# Changing a minibinder against a Streptomyces lectin domain

A tyrosine on a strand of the target, a ricin-type beta-trefoil lectin domain protein from Streptomyces, meets several strands of a 92-residue minibinder. All structures and binding effects here are computed, and none has been checked by experiment.

Target sequence: MALALVSLMFLSPSPAQAVTYVELRNDGTLKCLAIPHSDDSFGVAAVQWTCNDNDDQRWELRSKDQGDNEVWLVNKETQRCLGASNDKGVVTFQYSCGSGSEFLWIYDSIGRLRHPYGDWCLAVPNSSTASGVEPTLWTCTLNQDQQWS

Starting binder: MEEVEADLIIEYDEERGKVRFGLLIRRDGKVRVGALEVEAEEIENGEITPERVLEVFEEVSDPEEFEEVAEEFREELEEFFEEFLEEEEEEE

Each step alters binder residues in the template, meaning the best design so far.

## p.Arg16Thr

Q: Binder Arg16, in a loop, forms a salt bridge with target Asp40. Is p.Arg16Thr harmful or helpful to the complex?

A: Neither; it is predicted to be roughly neutral, and the template stays. Threonine makes no lasting contact, so this bridge seems dispensable.

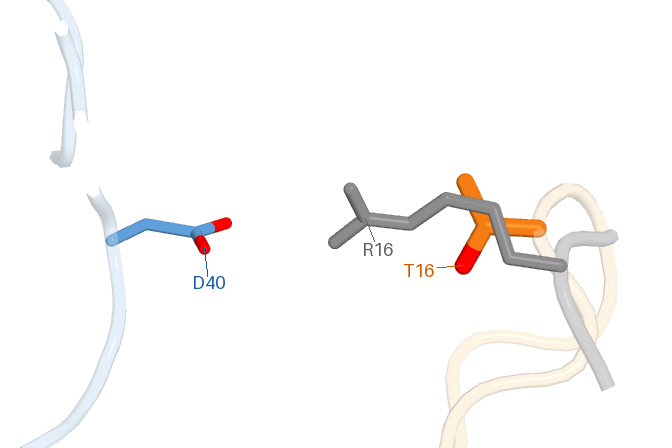
Close-up of p.Arg16Thr, with the old side chain gray, the new one orange and target Asp40 blue. Only one of the repeated predictions is pictured each time, with dashes for its possible hydrogen bonds; the text follows the consensus of the predictions, so the two can differ.

## p.Arg20Pro/p.Leu24Ile

Q: On the binder's second strand, Arg20 pairs with target Asp40, while Leu24 rests against target Phe93, Tyr95, Glu102 and Phe103. How would you describe the impact of p.Arg20Pro/p.Leu24Ile?

A: Strongly negative, by prediction. Proline touches target Phe42 but loses the salt bridge. Isoleucine touches only Tyr95 and Phe103, losing a backbone hydrogen bond to Tyr95. Proline may also distort the strand.

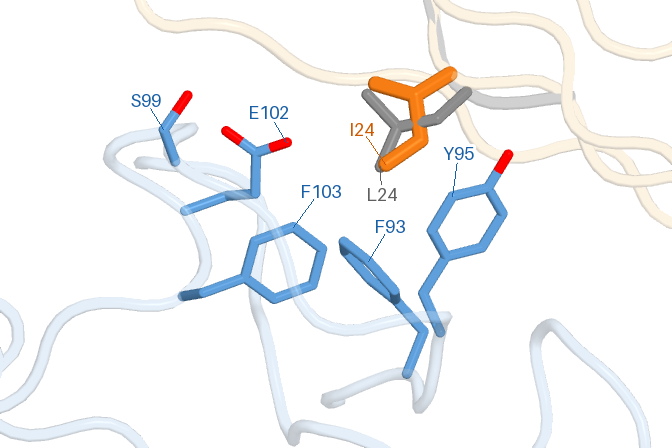
The p.Leu24Ile change beside target Phe93, Tyr95, Glu102 and Phe103.

## p.Leu23Tyr/p.Leu24Phe/p.Val31Ile

Q: Binder Leu23 and Leu24 make backbone hydrogen bonds to target Tyr95, and third-strand Val31 meets target Ser85, Phe93 and Glu102. Does p.Leu23Tyr/p.Leu24Phe/p.Val31Ile hurt binding?

A: Yes, predicted binding suffers badly. No reliable arrangement emerges, perhaps because the larger side chains crowd a close fit.

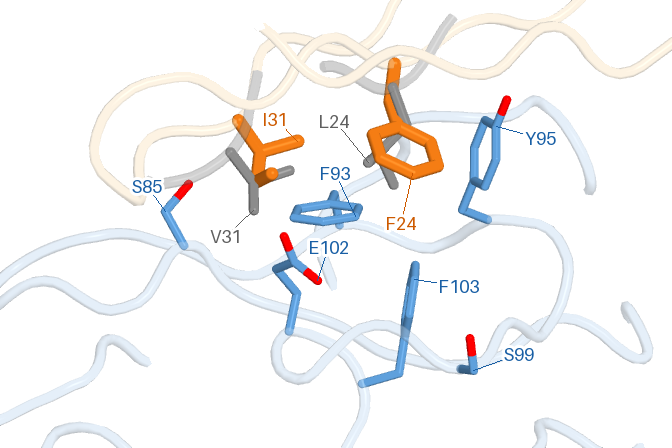
The p.Leu24Phe/p.Val31Ile changes with target Ser85, Phe93, Tyr95 and Glu102.

## p.Gly22Ile/p.Leu23Phe/p.Arg26Lys

Q: Along the binder's second strand, the Gly22 and Leu23 backbones bond to target Tyr95, and Arg26 pairs with target Glu102. How does p.Gly22Ile/p.Leu23Phe/p.Arg26Lys change binding?

A: It sharply erodes modelled binding, leaving the binder's placement uncertain. Lysine preserves the charge, so added bulk near Tyr95 seems a likelier cause.

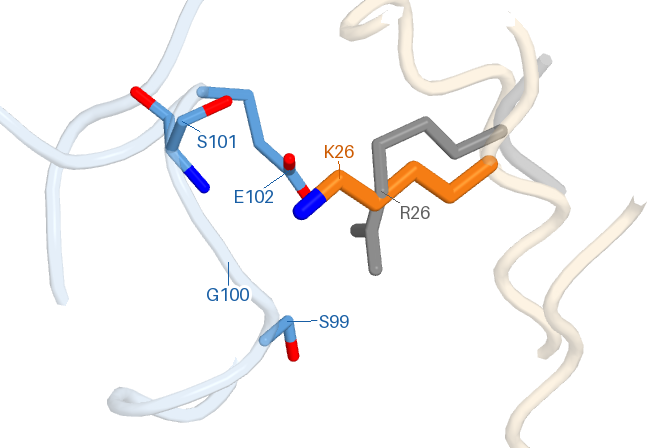
The p.Arg26Lys change, overlaid on the template's pose, near target Ser101 and Glu102.

## p.Leu8Phe/p.Arg26Glu

Q: Binder Leu8, on the first strand, grazes target Tyr95, and Arg26 bridges to target Glu102. Will p.Leu8Phe/p.Arg26Glu let the binder engage more strongly?

A: No, less strongly in the prediction. Phe8 still only grazes and Glu26 holds no contact, though binder Asp7 and Val33 gain packing. Repulsion between glutamates plausibly replaces the salt bridge.

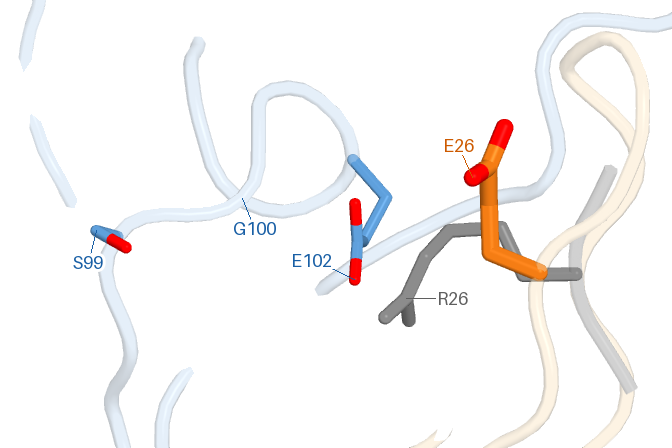
The p.Arg26Glu change with target Ser99, Gly100 and Glu102.

## p.Ile9Gln/p.Leu23Met/p.Gly29Asn

Q: First-strand Ile9 lies against target Phe42 and Tyr95. The backbones of binder Leu23 and loop residue Gly29 bond to target Tyr95 and Asn86, respectively. Is p.Ile9Gln/p.Leu23Met/p.Gly29Asn harmful or helpful?

A: Helpful, as computed, and this becomes the template. Gln9 keeps the aromatic contacts and hydrogen-bonds to target Ser96. Asn29 adds a bond to target Ser101 and touches target Tyr117. Met23 only brushes Tyr95, to which binder Asp7 gains a hydrogen bond. The new polar contacts may explain the gain, though no change is isolated.

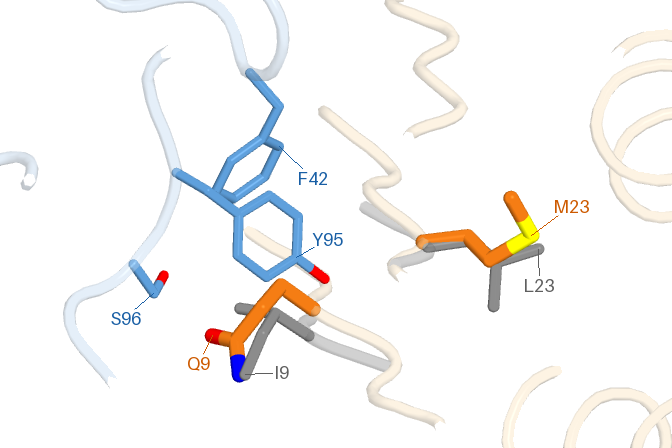
The p.Ile9Gln/p.Leu23Met changes beside target Phe42, Tyr95 and Ser96.

## p.Asp7Phe/p.Gln9Val/p.Ala35Met

Q: Binder Asp7 and Gln9 hydrogen-bond to target Tyr95 and Ser96, and third-strand Ala35 touches target Phe42. What is the impact of p.Asp7Phe/p.Gln9Val/p.Ala35Met?

A: The expected impact is very negative. Met35 additionally reaches target Ser41, but Phe7 and Val9 cannot form side-chain hydrogen bonds, and binder Asn29 loses target Ser101 and Tyr117. The lost polar contacts probably outweigh the gains.

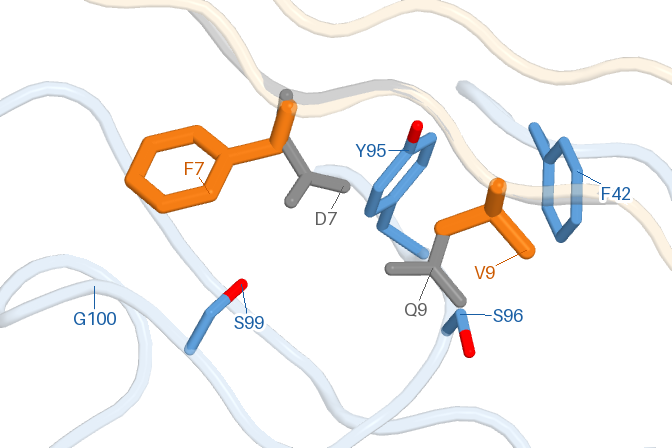
The p.Asp7Phe/p.Gln9Val changes near target Phe42, Tyr95 and Ser96, with the template overlaid on the new pose.

## p.Asn29Asp/p.Arg32Ser

Q: Binder Asn29 contacts target Asn86, Ser101 and Tyr117, while third-strand Arg32 has no regular partner. Does p.Asn29Asp/p.Arg32Ser hurt binding?

A: No, predicted binding is essentially unchanged, and the template stays. Asp29 hydrogen-bonds to Asn86 in place of Ser101, apparently an even trade, and Ser32 remains unengaged.

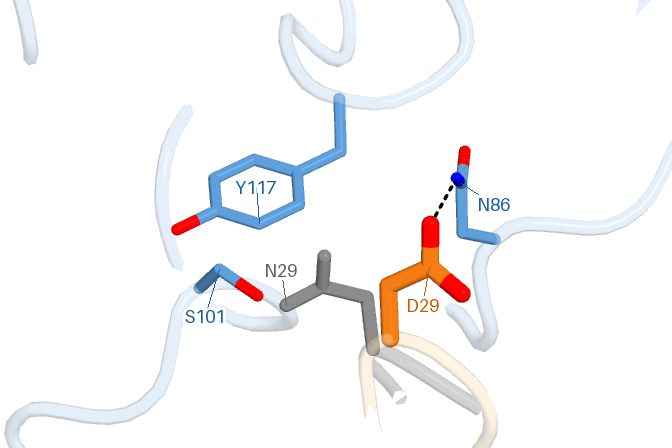
The p.Asn29Asp change among target Asn86, Ser101 and Tyr117.

## p.Gly22Leu/p.Leu24Arg

Q: Binder Gly22 bonds to target Tyr95, and Leu24 sits among the target's aromatic rings. What does p.Gly22Leu/p.Leu24Arg do to binding?

A: It greatly weakens computed binding, with no dependable docking. Leucine may crowd Tyr95, and arginine's charge may suit this largely nonpolar patch poorly.

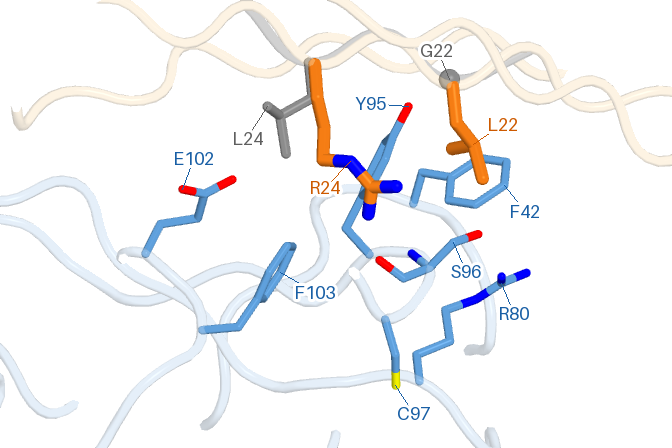
The p.Gly22Leu/p.Leu24Arg changes, overlaid on the template's pose, near target Phe42, Tyr95 and Phe103.

## p.Gln9Phe/p.Glu11Phe

Q: First-strand Gln9 and Glu11 both touch target Phe42, and they pair with target Ser96 and Arg80, respectively. Will p.Gln9Phe/p.Glu11Phe make engagement stronger?

A: No, it is predicted to be far weaker, and the binder cannot be placed with confidence. The likely reason is that phenylalanine supplies neither the hydrogen bond nor the salt bridge.

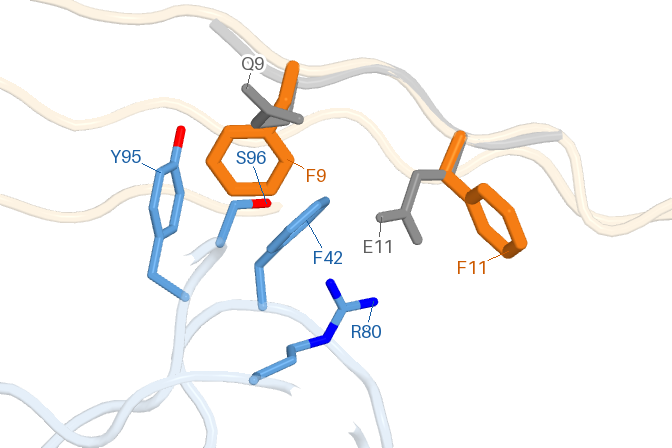
The p.Gln9Phe/p.Glu11Phe changes, overlaid on the template's pose, near target Phe42, Arg80 and Ser96.

## p.Leu8Val/p.Glu11Ala/p.Phe21Arg

Q: Binder Glu11 bridges to target Arg80, while Leu8 and second-strand Phe21 skim target Tyr95 and Phe42, respectively. Is p.Leu8Val/p.Glu11Ala/p.Phe21Arg harmful or helpful?

A: Very harmful in the model, which gives no trustworthy complex. Alanine cannot keep the bridge, and Arg21 might disturb the binder's own fold.

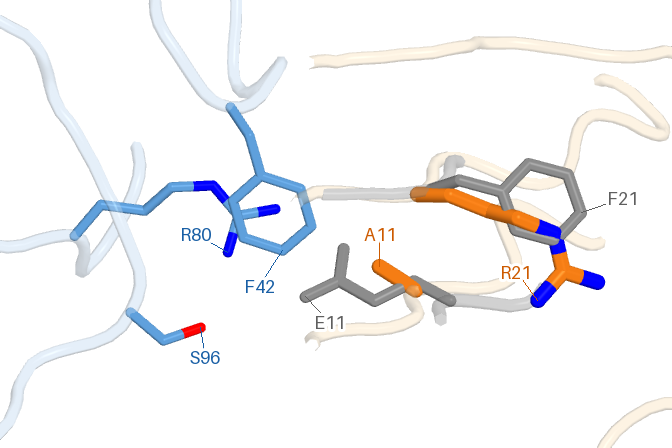
The p.Glu11Ala/p.Phe21Arg changes with target Phe42, Arg80 and Ser96.

## p.Gln9Trp/p.Gly22Phe/p.Val33Asn

Q: Binder Gln9, Gly22 and third-strand Val33 all contact target Tyr95. How would you describe the impact of p.Gln9Trp/p.Gly22Phe/p.Val33Asn?

A: Severely negative, as modelled. Phe22 meets target Phe42, Gly43, Phe93 and Tyr95, and Asn33 bonds to target Ser85, but the binder shifts. Trp9 retains only Phe42, and binder Glu11 loses its salt bridge. The added rings may push established partners apart.

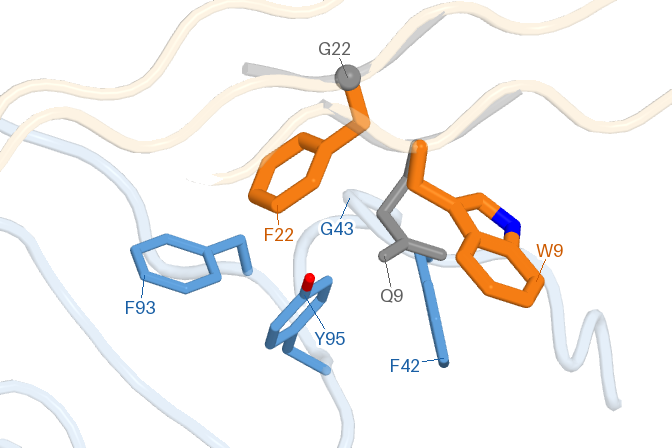
The p.Gln9Trp/p.Gly22Phe changes near target Phe42, Phe93 and Tyr95, with the template overlaid on the new pose.

## p.Met1Asn

Q: Met1, at the binder's amino terminus, has no persistent target contact. Does p.Met1Asn hurt binding?

A: No, computed binding stays about the same, as does the lack of contact here. Binder Asn29 loses target Tyr117 at no apparent cost. The template is kept.

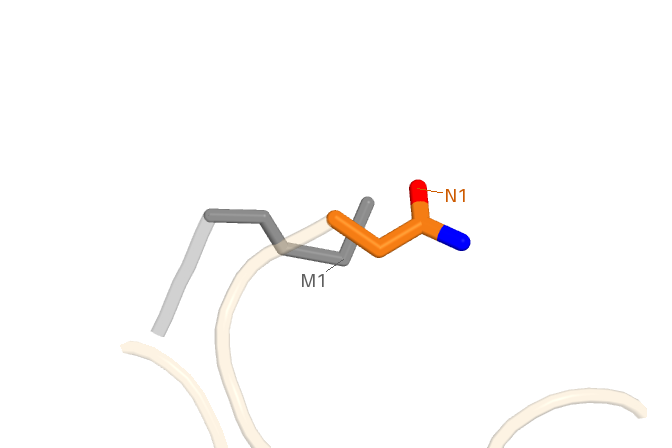
The p.Met1Asn change, with no target residue near enough to draw.

## p.Glu37Thr

Q: Third-strand Glu37 only brushes target Ser41. How does p.Glu37Thr change binding?

A: It boosts predicted binding and joins the template. Threonine hydrogen-bonds to Ser41, probably because its short, strand-favoring side chain fits the distance to this loop.

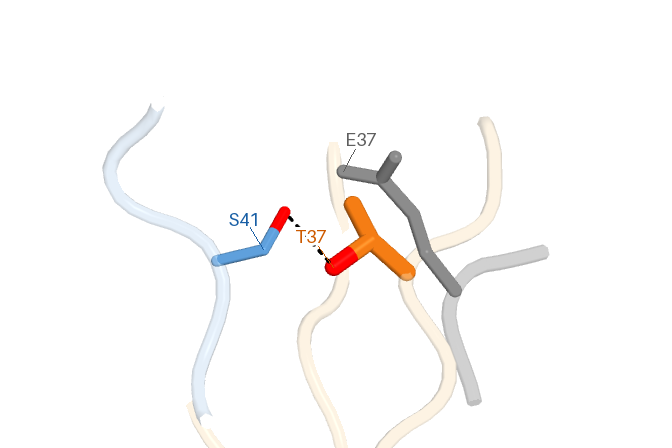
The p.Glu37Thr change beside target Ser41.

## p.Arg20Lys/p.Ala35Gly

Q: Binder Arg20 bridges to target Asp40 near the like-charged target Arg80, and both it and Ala35 touch target Phe42. Will p.Arg20Lys/p.Ala35Gly let the binder engage more strongly?

A: Yes, more strongly by prediction, and both changes are kept. Lysine has the same partners, Gly35 scarcely reaches Phe42, and binder Leu24 loses target Phe93 and Glu102. These contacts do not explain the gain, though smaller residues might ease crowding.

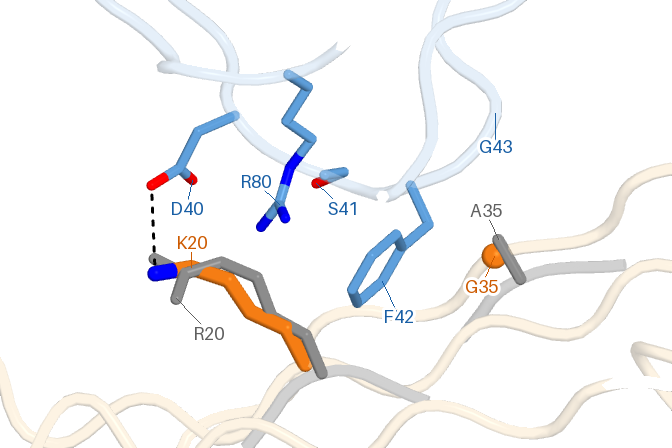
The p.Arg20Lys/p.Ala35Gly changes with target Asp40, Phe42 and Arg80.

## What this target wants

The best design carries p.Ile9Gln/p.Arg20Lys/p.Leu23Met/p.Gly29Asn/p.Ala35Gly/p.Glu37Thr. It has a confidently modelled interface and is predicted to bind far better than the start.

Final binder: MEEVEADLQIEYDEERGKVKFGMLIRRDNKVRVGGLTVEAEEIENGEITPERVLEVFEEVSDPEEFEEVAEEFREELEEFFEEFLEEEEEEE

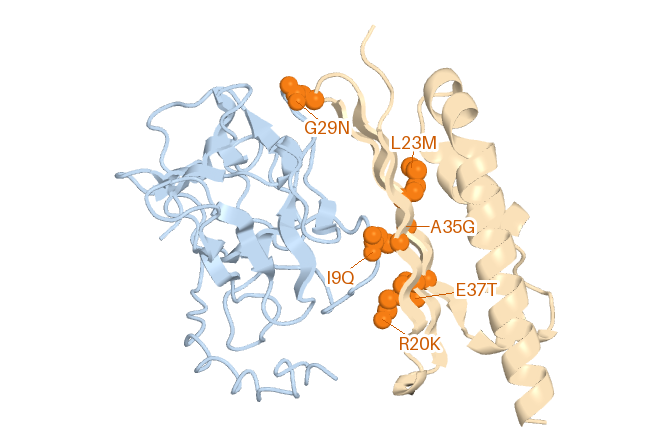
The final complex, with the target pale blue, the binder pale orange and changed side chains as orange spheres.

The predictions favor binder strands lying close against target Tyr95 and its aromatic neighbors, with tiny Gly22 and moderately sized, nonpolar Leu24, Val31 and Val33. Around them, they favor hydrogen bonds from binder Asp7, Gln9 and Thr37 to target Tyr95, Ser96 and Ser41, respectively. Binder Glu11, Lys20, Arg26 and Lys30 supply opposite charges to target Arg80, Asp40, Glu102 and Asp87. Binder position 29 accepts asparagine or aspartate, and Gly35 is favored together with Lys20.

The predictions argue against bulk at binder position 22, aromatic rings at 7 or 9, proline at 20, an acid at 26, and replacing Leu24 or Glu11. Each of these warnings is an inference from changes made in combination.